# Reading an antibody interface on a Sphingomonas DUF6894 protein

Our target is a DUF6894 domain-containing protein from Sphingomonas. The site we will look at spans a helical face, the strands beside it and nearby loops, and our binder is an antibody Fv.

Here is the target: MPIYYFEIADANPAIPCVGENLPSLAAARCFALKYAGLLIRDQGEVFWGGEEWVMTVSDVNHLTMFTIMICSTDAPATLNLKMLI

And here is the starting design: VH: EVQLQESGPSLVKPSQTLSLTCSVTGDSVTSNDWSWIRKFPGNKLEYMGYIDVDGSTYYHPSLKSRISITRDTSKNQYYLQLNSVTTEDTATYYCASNGGSVWGAGTTVTVSS VL: DIVLTQSPATLSVTPGDSVSLSCRASQSVILNLHWYQQKSHESPRLLIKYADMLESGIPSRFSGSGSGTDFTLSINSVETEDFGMYFCQQGWIRPHTFGGGTKLEIK

Here is the predicted structure of the unmutated complex.
């Protein structure tokens, strides 16, 4: 089974790279979503305190296969409240 | 189908070097991360370290000064070398894929004078 | 080092019982917690990876749950082939560590 690597960009504190043997790229996509969901659940306050959250998935040769990016954007209503307060 | 088999001595004297070989079939030694794990008397398991697809190695801190994990792509093997052994190194040694899906049968090594 | 504490140390059951084995980590391992079975004179066998992902070829009576620090391996209706040692292992922080094990034995 091919190995895939799962890396989180610019995490503070740093998150170790995870390597997993999976039978296909489709399986790697499913694992990536599950892993991302659990990291965000356990790191929920860090997510809202930071900018964007990027996971990069690569193969045995470190060729990027895909990325997952999760970010949030404040709406004008909340930006105006922050500015007034 | 990936298979792993350990080979090496079953008896090593204190202060000597323990050298073990893991023969890999059904996969390339450069296409995966490969680990060494040992089980002490009393059923305690220790993750000794691994070698990754780039040939970089990662070792348990307590072993760092005396452990070496290497590989040979032409023979499709990877190796454990443990220097300056003591009786506390008596254990069953396993090679395994780093994800733990495939294990060798294990080889028991006794360190005794 | 992350210490994994398994409980109970020994669990005596009758075939057909349903059981749960506990693994507690000294700090969060997120989901990077794996379960192994080792029977007498055999190599360890991966059962569950990443807390709840059943390994291919493992019977569906095995399941895993938990995240962070508290993890459980469940066996629904224990069979005679299930008796042996069970270990948890974390791969989150180096050095990767194993729990002390739970012995599942016939009552």
């Amino acid at each position: 089974m091919p190995i895939y690597y799962f890396e989180i960009a610019d995490a503070n504190p740093a998150i170790p790279c995870v390597g997993e043997n999976l039978p296909s790229l489709a399986a790697a996509r499913c694992f990536a979503l599950k892993y991302a969901g659990l990291l965000i659940r356990d790191q929920g306050e860090v997510f809202w305190g930071g900018e964007e959250w990027v996971m990069t998935v690569s193969d045995v040769n470190h060729l990027t296969m895909f990325t997952i990016m999760i970010c949030s954007t404040d709406a004008p209503a909340t930006l105006n409240l922050k500015m007034l307060i | 189908e990936v298979q792993l088999q350990e080979s090496g001595p079953s008896l090593v004297k204190p202060s000597q070097t323990l050298s073990l070989t893991c023969s890999v079939t059904g996969d390339s030694v450069t296409s995966n991360d490969w680990s060494w794990i040992r089980k002490f008397p009393g059923n305690k398991l220790e993750y000794m370290g691994y070698i990754d697809v780039d040939g970089s190695t990662y070792y348990h801190p307590s072993l760092k000064s005396r452990i070496s994990i290497t590989r040979d792509t032409s023979k499709n093997q990877y190796y454990l070398q443990l220097n300056s052994v003591t009786t506390e190194d008596t254990a069953t040694y396993y090679c395994a894929s780093n994800g733990g899906s495939v294990w060798g049968a294990g080889t028991t090594v006794t360190v005794s004078s | 080092d992350i210490v994994l504490t398994q409980s109970p140390a020994t669990l005596s059951v009758t075939p057909g019982d349903s059981v749960s084995l506990s693994c507690r980590a000294s700090q969060s391992v997120i989901l990077n917690l794996h379960w192994y079975q080792q029977k007498s004179h055999e190599s360890p066998r991966l059962l569950i990876k990443y807390a709840d992902m059943l390994e291919s070829g493992i019977p569906s009576r095995f399941s895993g749950s938990g995240s962070g620090t508290d993890f459980t391996l469940s066996i629904n209706s224990v069979e005679t082939e299930d008796f042996g040692m069970y270990f948890c292992q974390q791969g989150w922080i180096r050095p990767h560590t194993f729990g002390g094990g739970t012995k599942l034995e016939i009552k």

Every structure and binding effect I describe comes from computation, with none measured in the lab. H: and L: mark the antibody's heavy and light chains, each numbered sequentially, and residues without a prefix belong to the target.

At the start, the light chain covers the helix from F31 to D42 and the stretch from I15 to E20. The heavy chain meets I3, Y5, N21, V60 and H62. We compare each variant with the baseline, meaning the best design so far.

## 1. H:D33S

We begin in CDR-H1, where H:D33 rests against I3 and hydrogen-bonds to Y5. Trimming it to serine is predicted to be harmless, and the baseline stays.

The serine has no lasting contact, and heavy-chain hydrogen bonds to N21 and H62 also disappear. A new bond from L:S28 to D42 may compensate.

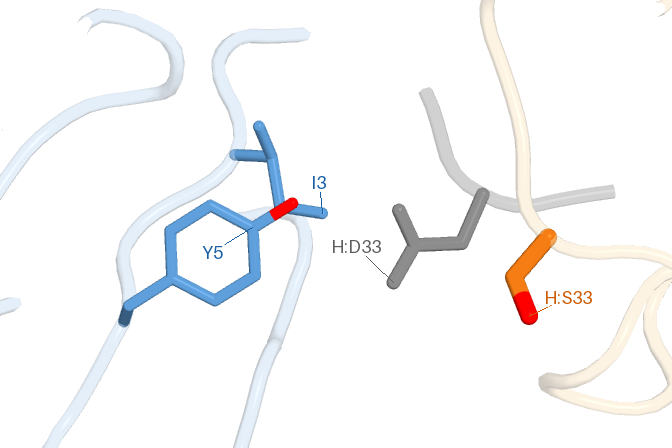
H:D33S is shown beside I3 and Y5, with the old side chain gray, the new one orange and target residues blue. Here and below, any dashes link polar atoms that lie close in one sampled model; only those that persist from model to model count as bonds in the text.

## 2. L:M53E

In CDR-L2, L:M53 lies against F31 and K34. What happens with glutamate? The mutation is predicted to be harmless, and we leave it behind.

That packing goes, the new acid sits near the like-charged E20, and L:K49 loses its salt bridge to E20. Fresh hydrogen bonds from H:N98 and L:S28 perhaps balance the account.

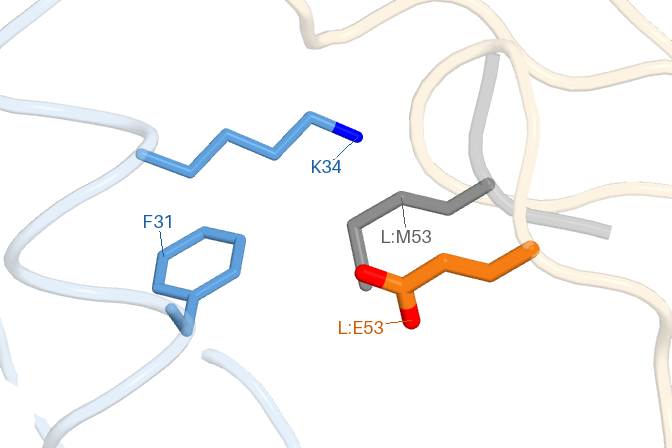
L:M53E appears with F31 and K34.

## 3. H:S31N + H:D54I

H:S31 only grazes I3 and V60, while H:D54 touches H62 and hydrogen-bonds to it. Changing them to asparagine and isoleucine is predicted to be harmless, without displacing the baseline.

H:N31 remains peripheral, and H:I54 hardly reaches H62. I infer that the bond to H62 contributes little.

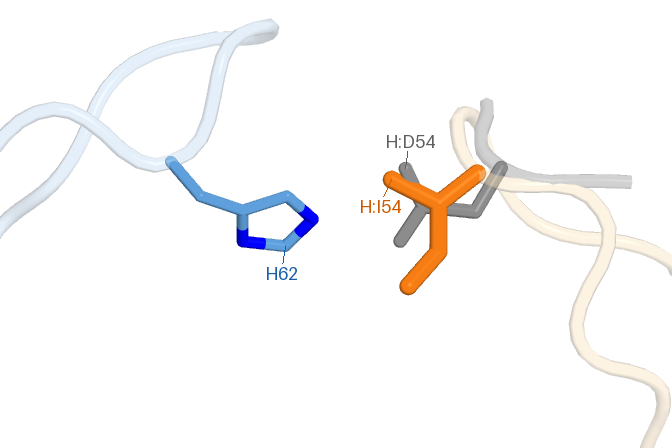
H:D54I is drawn next to H62.

## 4. H:N32L + L:I30D

Here leucine replaces H:N32, which hydrogen-bonds to N21, and aspartate replaces L:I30, which leans on L39 and D42. The combination is predicted to be harmful.

No reliable pose emerges, so we cannot inspect new contacts. Leucine's side chain cannot hydrogen-bond, and aspartate could repel D42, but we cannot single out either mutation.

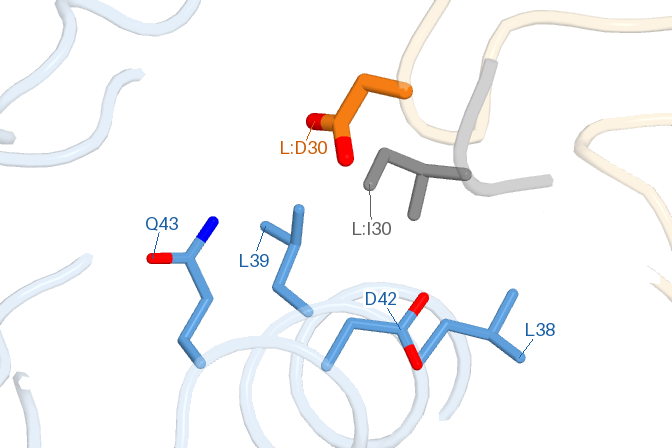
L:I30D is shown with L38, L39, D42 and Q43.

## 5. L:N32F + L:W92F

L:N32 in CDR-L1 just brushes V18, and L:W92 in CDR-L3 covers I15, P16 and L39. Phenylalanine at both positions is predicted to be helpful, and this variant becomes the baseline.

The antibody shifts, with L:F32 meeting I15, P16, V18 and Y35, while L:F92 retains I15 and P16. A ring at L:32 plausibly buries hydrophobic surface that asparagine leaves uncovered, although this pair alone cannot assign the credit.

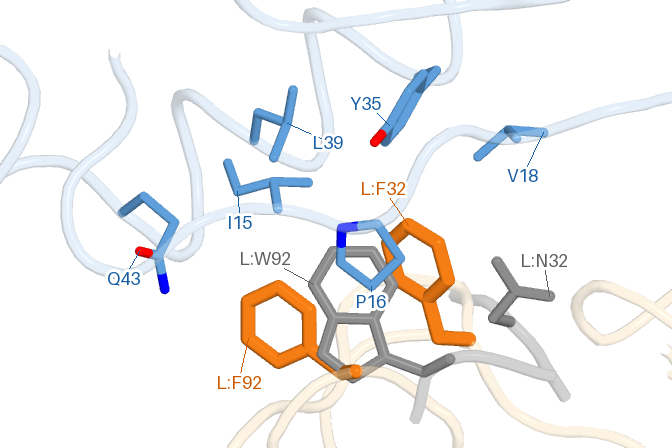
L:N32F + L:W92F appears among I15, P16, V18, Y35, L39 and Q43.

## 6. L:F32Y + L:Y50L

Now L:F32, on I15, P16, V18 and Y35, gains a hydroxyl, and L:Y50, currently against V18, becomes leucine. Together they are predicted to be harmful.

L:Y32 trades I15 and P16 for F31, and L:L50 sits against E20 and F31. The cost could lie in accommodating the hydroxyl, losing the ring at L:50, or both.

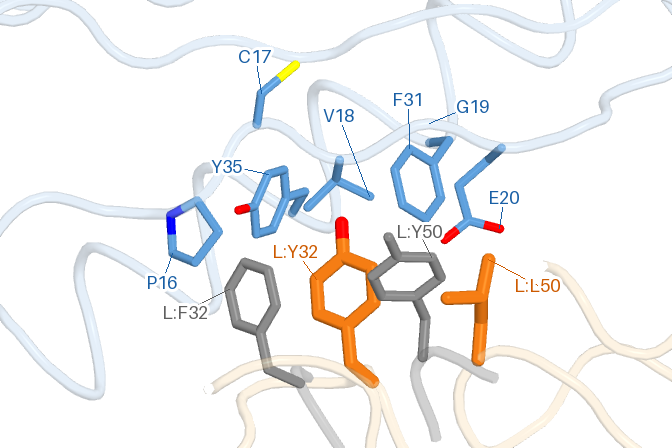
L:F32Y + L:Y50L is drawn with P16 through E20, F31 and Y35.

## 7. L:I93Y

L:I93 in CDR-L3 has no consistent partner on the target. Suppose we make it tyrosine. That is predicted to be helpful, so we carry it forward with both phenylalanines.

The ring lies against P16, and the residue hydrogen-bonds to Q43, so tyrosine seems to suit this partly polar edge. The pose also adjusts, restoring heavy-chain bonds to N21 and Y5, which may contribute.

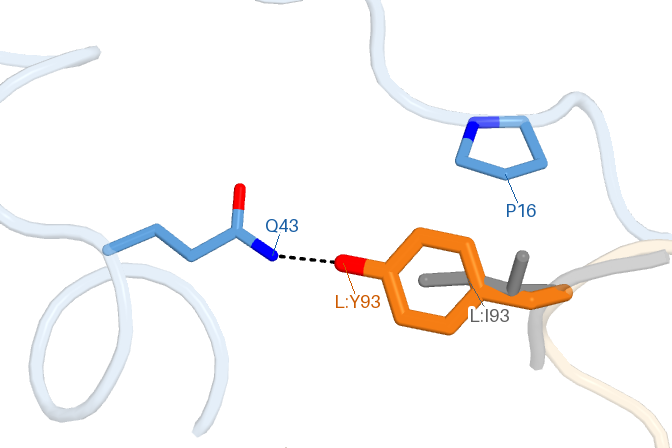
L:I93Y is shown with P16 and Q43, the old binder overlaid on the new pose.

## 8. H:N98Y

In our present baseline, H:N98 of CDR-H3 hydrogen-bonds to N21 and the backbone of G19. Tyrosine here is predicted to be very harmful.

It scarcely reaches G19, both bonds vanish, and CDR-L3 loses packing on P16 and V18. A compact amide probably matches this strand in a way that a bulky ring cannot.

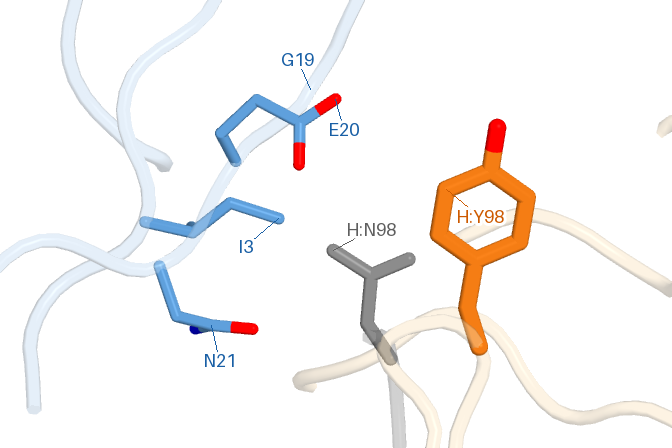
H:N98Y appears beside I3, G19, E20 and N21.

## 9. H:N32D

H:N32 also hydrogen-bonds to N21. Exchanging its amide for an acid is predicted to be harmless, and the baseline keeps asparagine.

Aspartate preserves the bond. Its similar shape and its ability to accept a hydrogen bond appear sufficient.

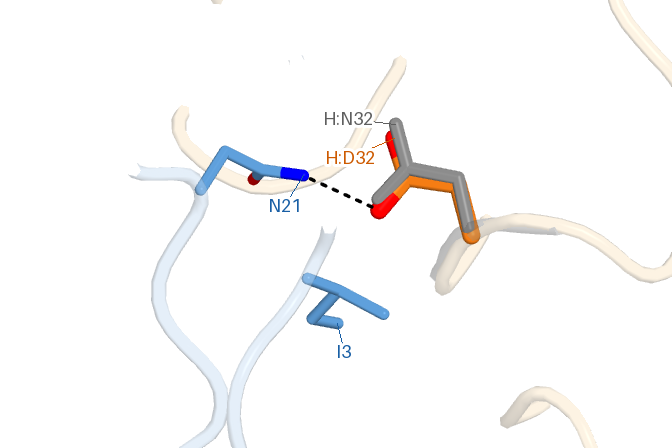
H:N32D is drawn with I3 and N21.

## 10. H:N98Q + L:I30W

This variant lengthens H:N98, the partner of G19 and N21, to glutamine. It also puts tryptophan in place of L:I30, which nestles among Y35, L38, L39 and D42. The pair is predicted to be severely harmful.

H:Q98 finds no stable contact, and L:W30 moves to P13, I15, Q43 and V46 as the pose changes. Either side chain may be too large for the original fit.

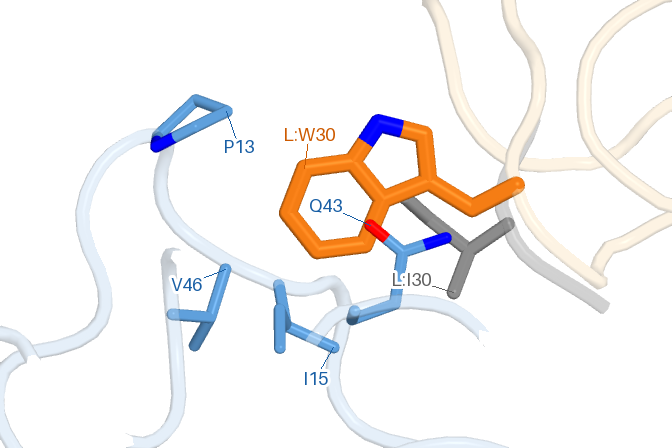
L:I30W is shown with P13, I15, Q43 and V46, the old binder overlaid on the new pose.

## 11. L:G91S

L:G91 makes only glancing contact with V18. Giving it a serine side chain is predicted to be harmful.

The serine merely skims P16, while the heavy chain loses contacts with I3, H62 and the G19 backbone. Local contacts don't explain this, though glycine may permit a loop shape that seats both chains.

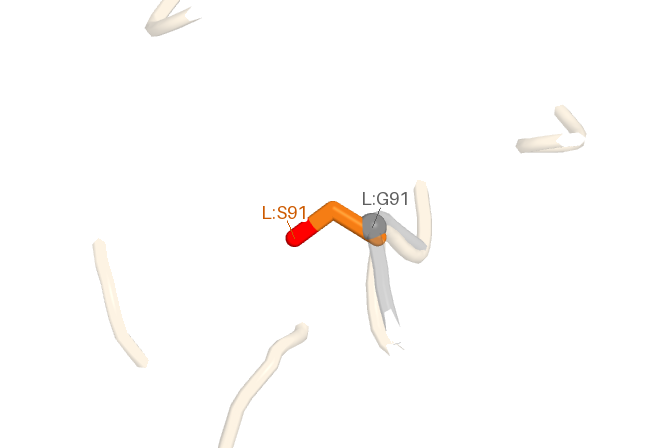
L:G91S appears with the old binder overlaid on the new pose and no target residue near enough to draw.

## 12. H:V53M

Over in CDR-H2, H:V53 sits against Y5 and V60. How about methionine, another hydrophobic residue? It is predicted to be strongly harmful.

Methionine holds no steady contact, and CDR-H1 loses interactions with N21, I3 and Y5. My reading is that valine's short, branched shape matters more than hydrophobicity alone.

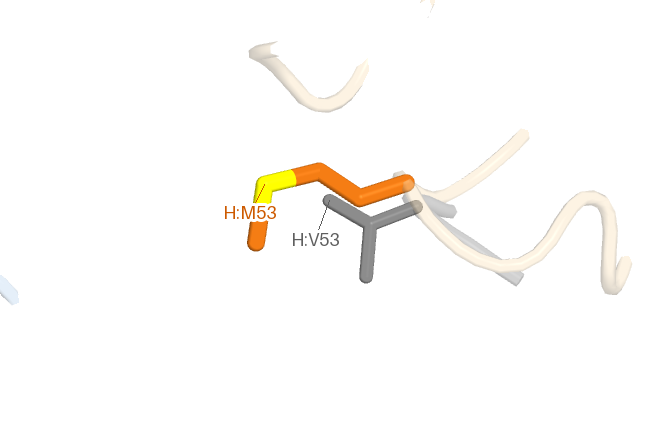
H:V53M is shown with the old binder superimposed on the new pose and no target residue within drawing range.

## 13. H:D33Y + L:F92Y

H:D33 engages I3 and Y5, and L:F92 touches I15, P16, V18 and Y35. Making both tyrosine is predicted to be harmless, and neither is adopted.

H:Y33 rests on I3 and G19, while L:Y92 gives up I15 and adds a hydrogen bond to Y35. H:D52 now bonds to Y5, but H:D54 leaves H62. Gains and losses seem to cancel.

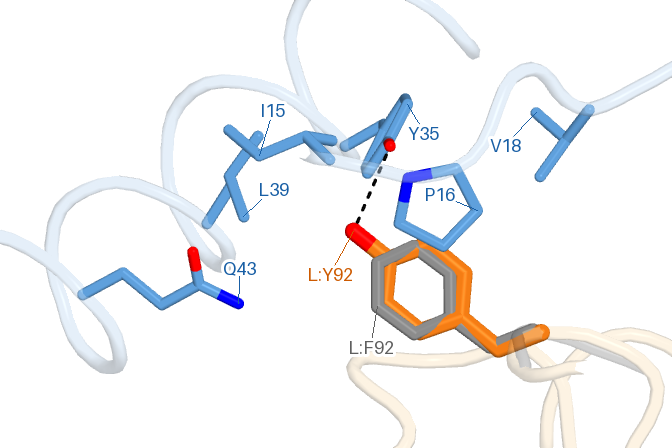
L:F92Y is drawn among I15, P16, V18, Y35, L39 and Q43.

## 14. L:F32N

L:F32 now lies against V18, E20, F31 and Y35. Returning it alone to the original asparagine is predicted to be very harmful.

Only a faint contact with V18 remains at this position. The pose moves and H:N98 loses its bonds, although L:K49 regains its salt bridge to E20. This isolates L:F32 and suggests that its ring anchors the antibody between strand and helix.

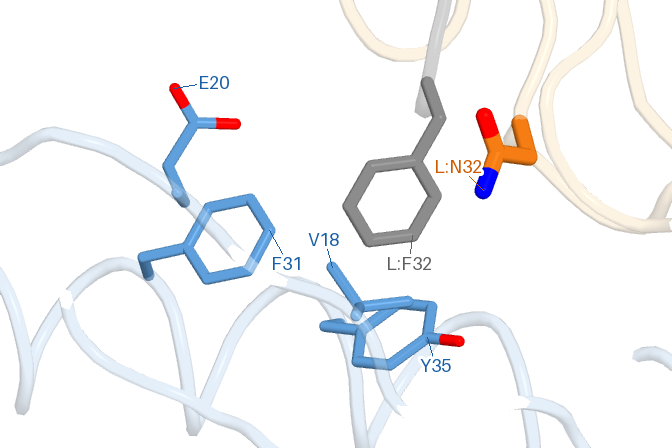
L:F32N appears with V18, E20, F31 and Y35.

## 15. H:V53L + L:F92P

Leucine replaces H:V53, on Y5 and V60, and proline replaces L:F92, on I15, P16, V18 and Y35. This variant is predicted to be harmful.

In the altered pose, H:L53 has no persistent partner and L:P92 keeps only P16. The leucine echoes methionine at H:53, but losing the aromatic ring or constraining CDR-L3 could matter as much.

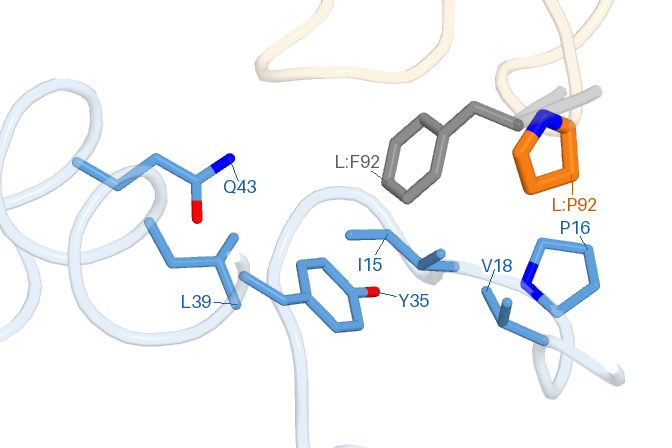
L:F92P is shown among I15, P16, V18, Y35, L39 and Q43.

## 16. L:F32R

L:F32 has the acidic E20 as a neighbor, along with V18, F31 and Y35. What does arginine do here? It is predicted to be highly harmful.

Arginine keeps V18, forms a salt bridge with E20 and hydrogen-bonds to the G19 backbone, but it abandons F31 and Y35. Those polar gains apparently cannot repay the lost aromatic packing and the cost of stripping water from a charge.

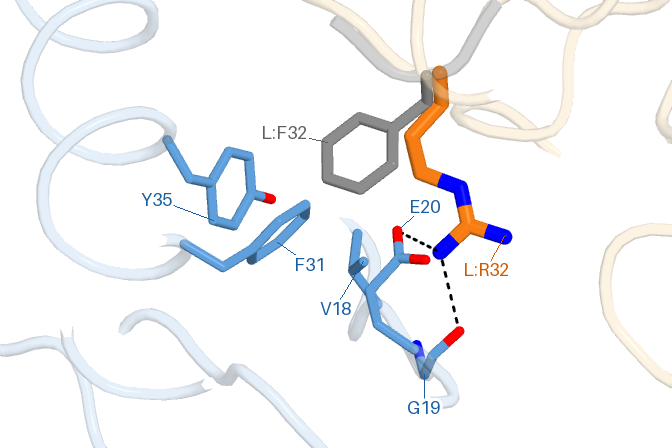
L:F32R is drawn beside V18, G19, E20, F31 and Y35.

## 17. H:D33I

We return to H:D33, against I3 and hydrogen-bonded to Y5, and substitute isoleucine. The mutation is predicted to be helpful and joins the baseline.

H:I33 stays on I3, and H:N32 now packs there too. H:D52 takes over Y5, while H:V53 leaves Y5 and H:D54 leaves H62. Neither serine nor the paired tyrosine brings a gain here, so removing the charge seems insufficient. A branched aliphatic side chain probably fits I3 better.

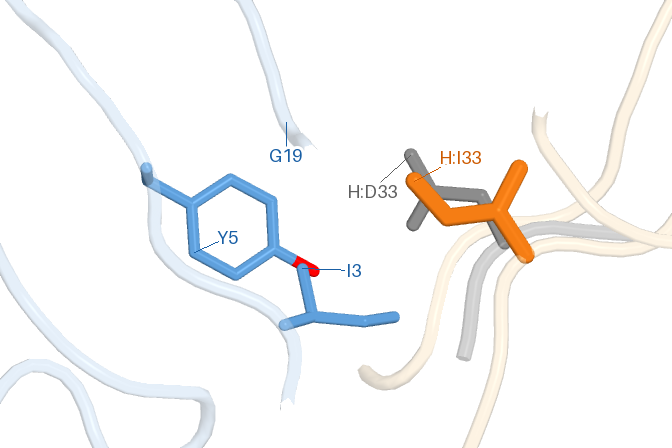
H:D33I appears with I3, Y5 and G19.

## What this target wants

Our best design carries H:D33I + L:N32F + L:W92F + L:I93Y. It is predicted to be far better than the start, and its interface is modelled with confidence.

Here is its sequence: VH: EVQLQESGPSLVKPSQTLSLTCSVTGDSVTSNIWSWIRKFPGNKLEYMGYIDVDGSTYYHPSLKSRISITRDTSKNQYYLQLNSVTTEDTATYYCASNGGSVWGAGTTVTVSS VL: DIVLTQSPATLSVTPGDSVSLSCRASQSVILFLHWYQQKSHESPRLLIKYADMLESGIPSRFSGSGSGTDFTLSINSVETEDFGMYFCQQGFYRPHTFGGGTKLEIK

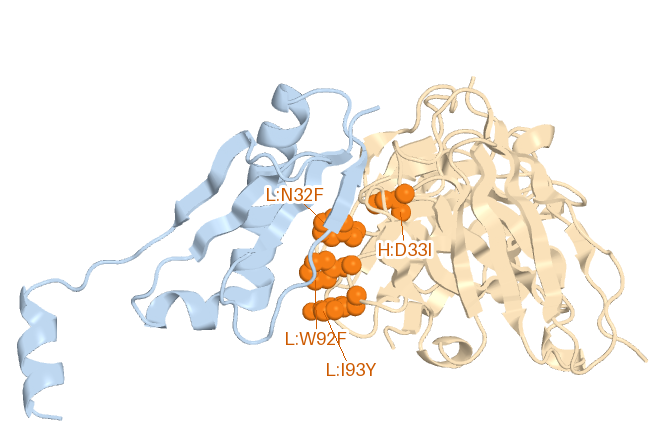
The whole final complex shows the target in pale blue, the binder in pale orange and the side chains changed from the start as orange spheres.

The predictions favor a hydrophobic center on the light chain. The clearest preference is phenylalanine at L:32, spanning V18, F31 and Y35. Tyrosine at L:93 extends the interface to P16 and Q43. An aromatic ring at L:92 and isoleucine at L:30 also appear suitable, though we only see them changed in pairs.

On the heavy chain, the predictions favor a close fit: isoleucine at H:33 against I3, valine at H:53 against V60, and asparagine at H:98 bonding to the G19 backbone and N21. H:32 can reach N21 with either asparagine or aspartate.

Around the rim, the final model pairs L:Y50 with E20, L:D52 with K34, L:S67 with R41 and L:S28 with D42, none tested individually. H:31, H:54 and L:53 look tolerant.

The predictions argue against enlarging H:53, H:98 or the glycine at L:91, and against trading the ring at L:32 for a polar or charged side chain, even one that makes a salt bridge.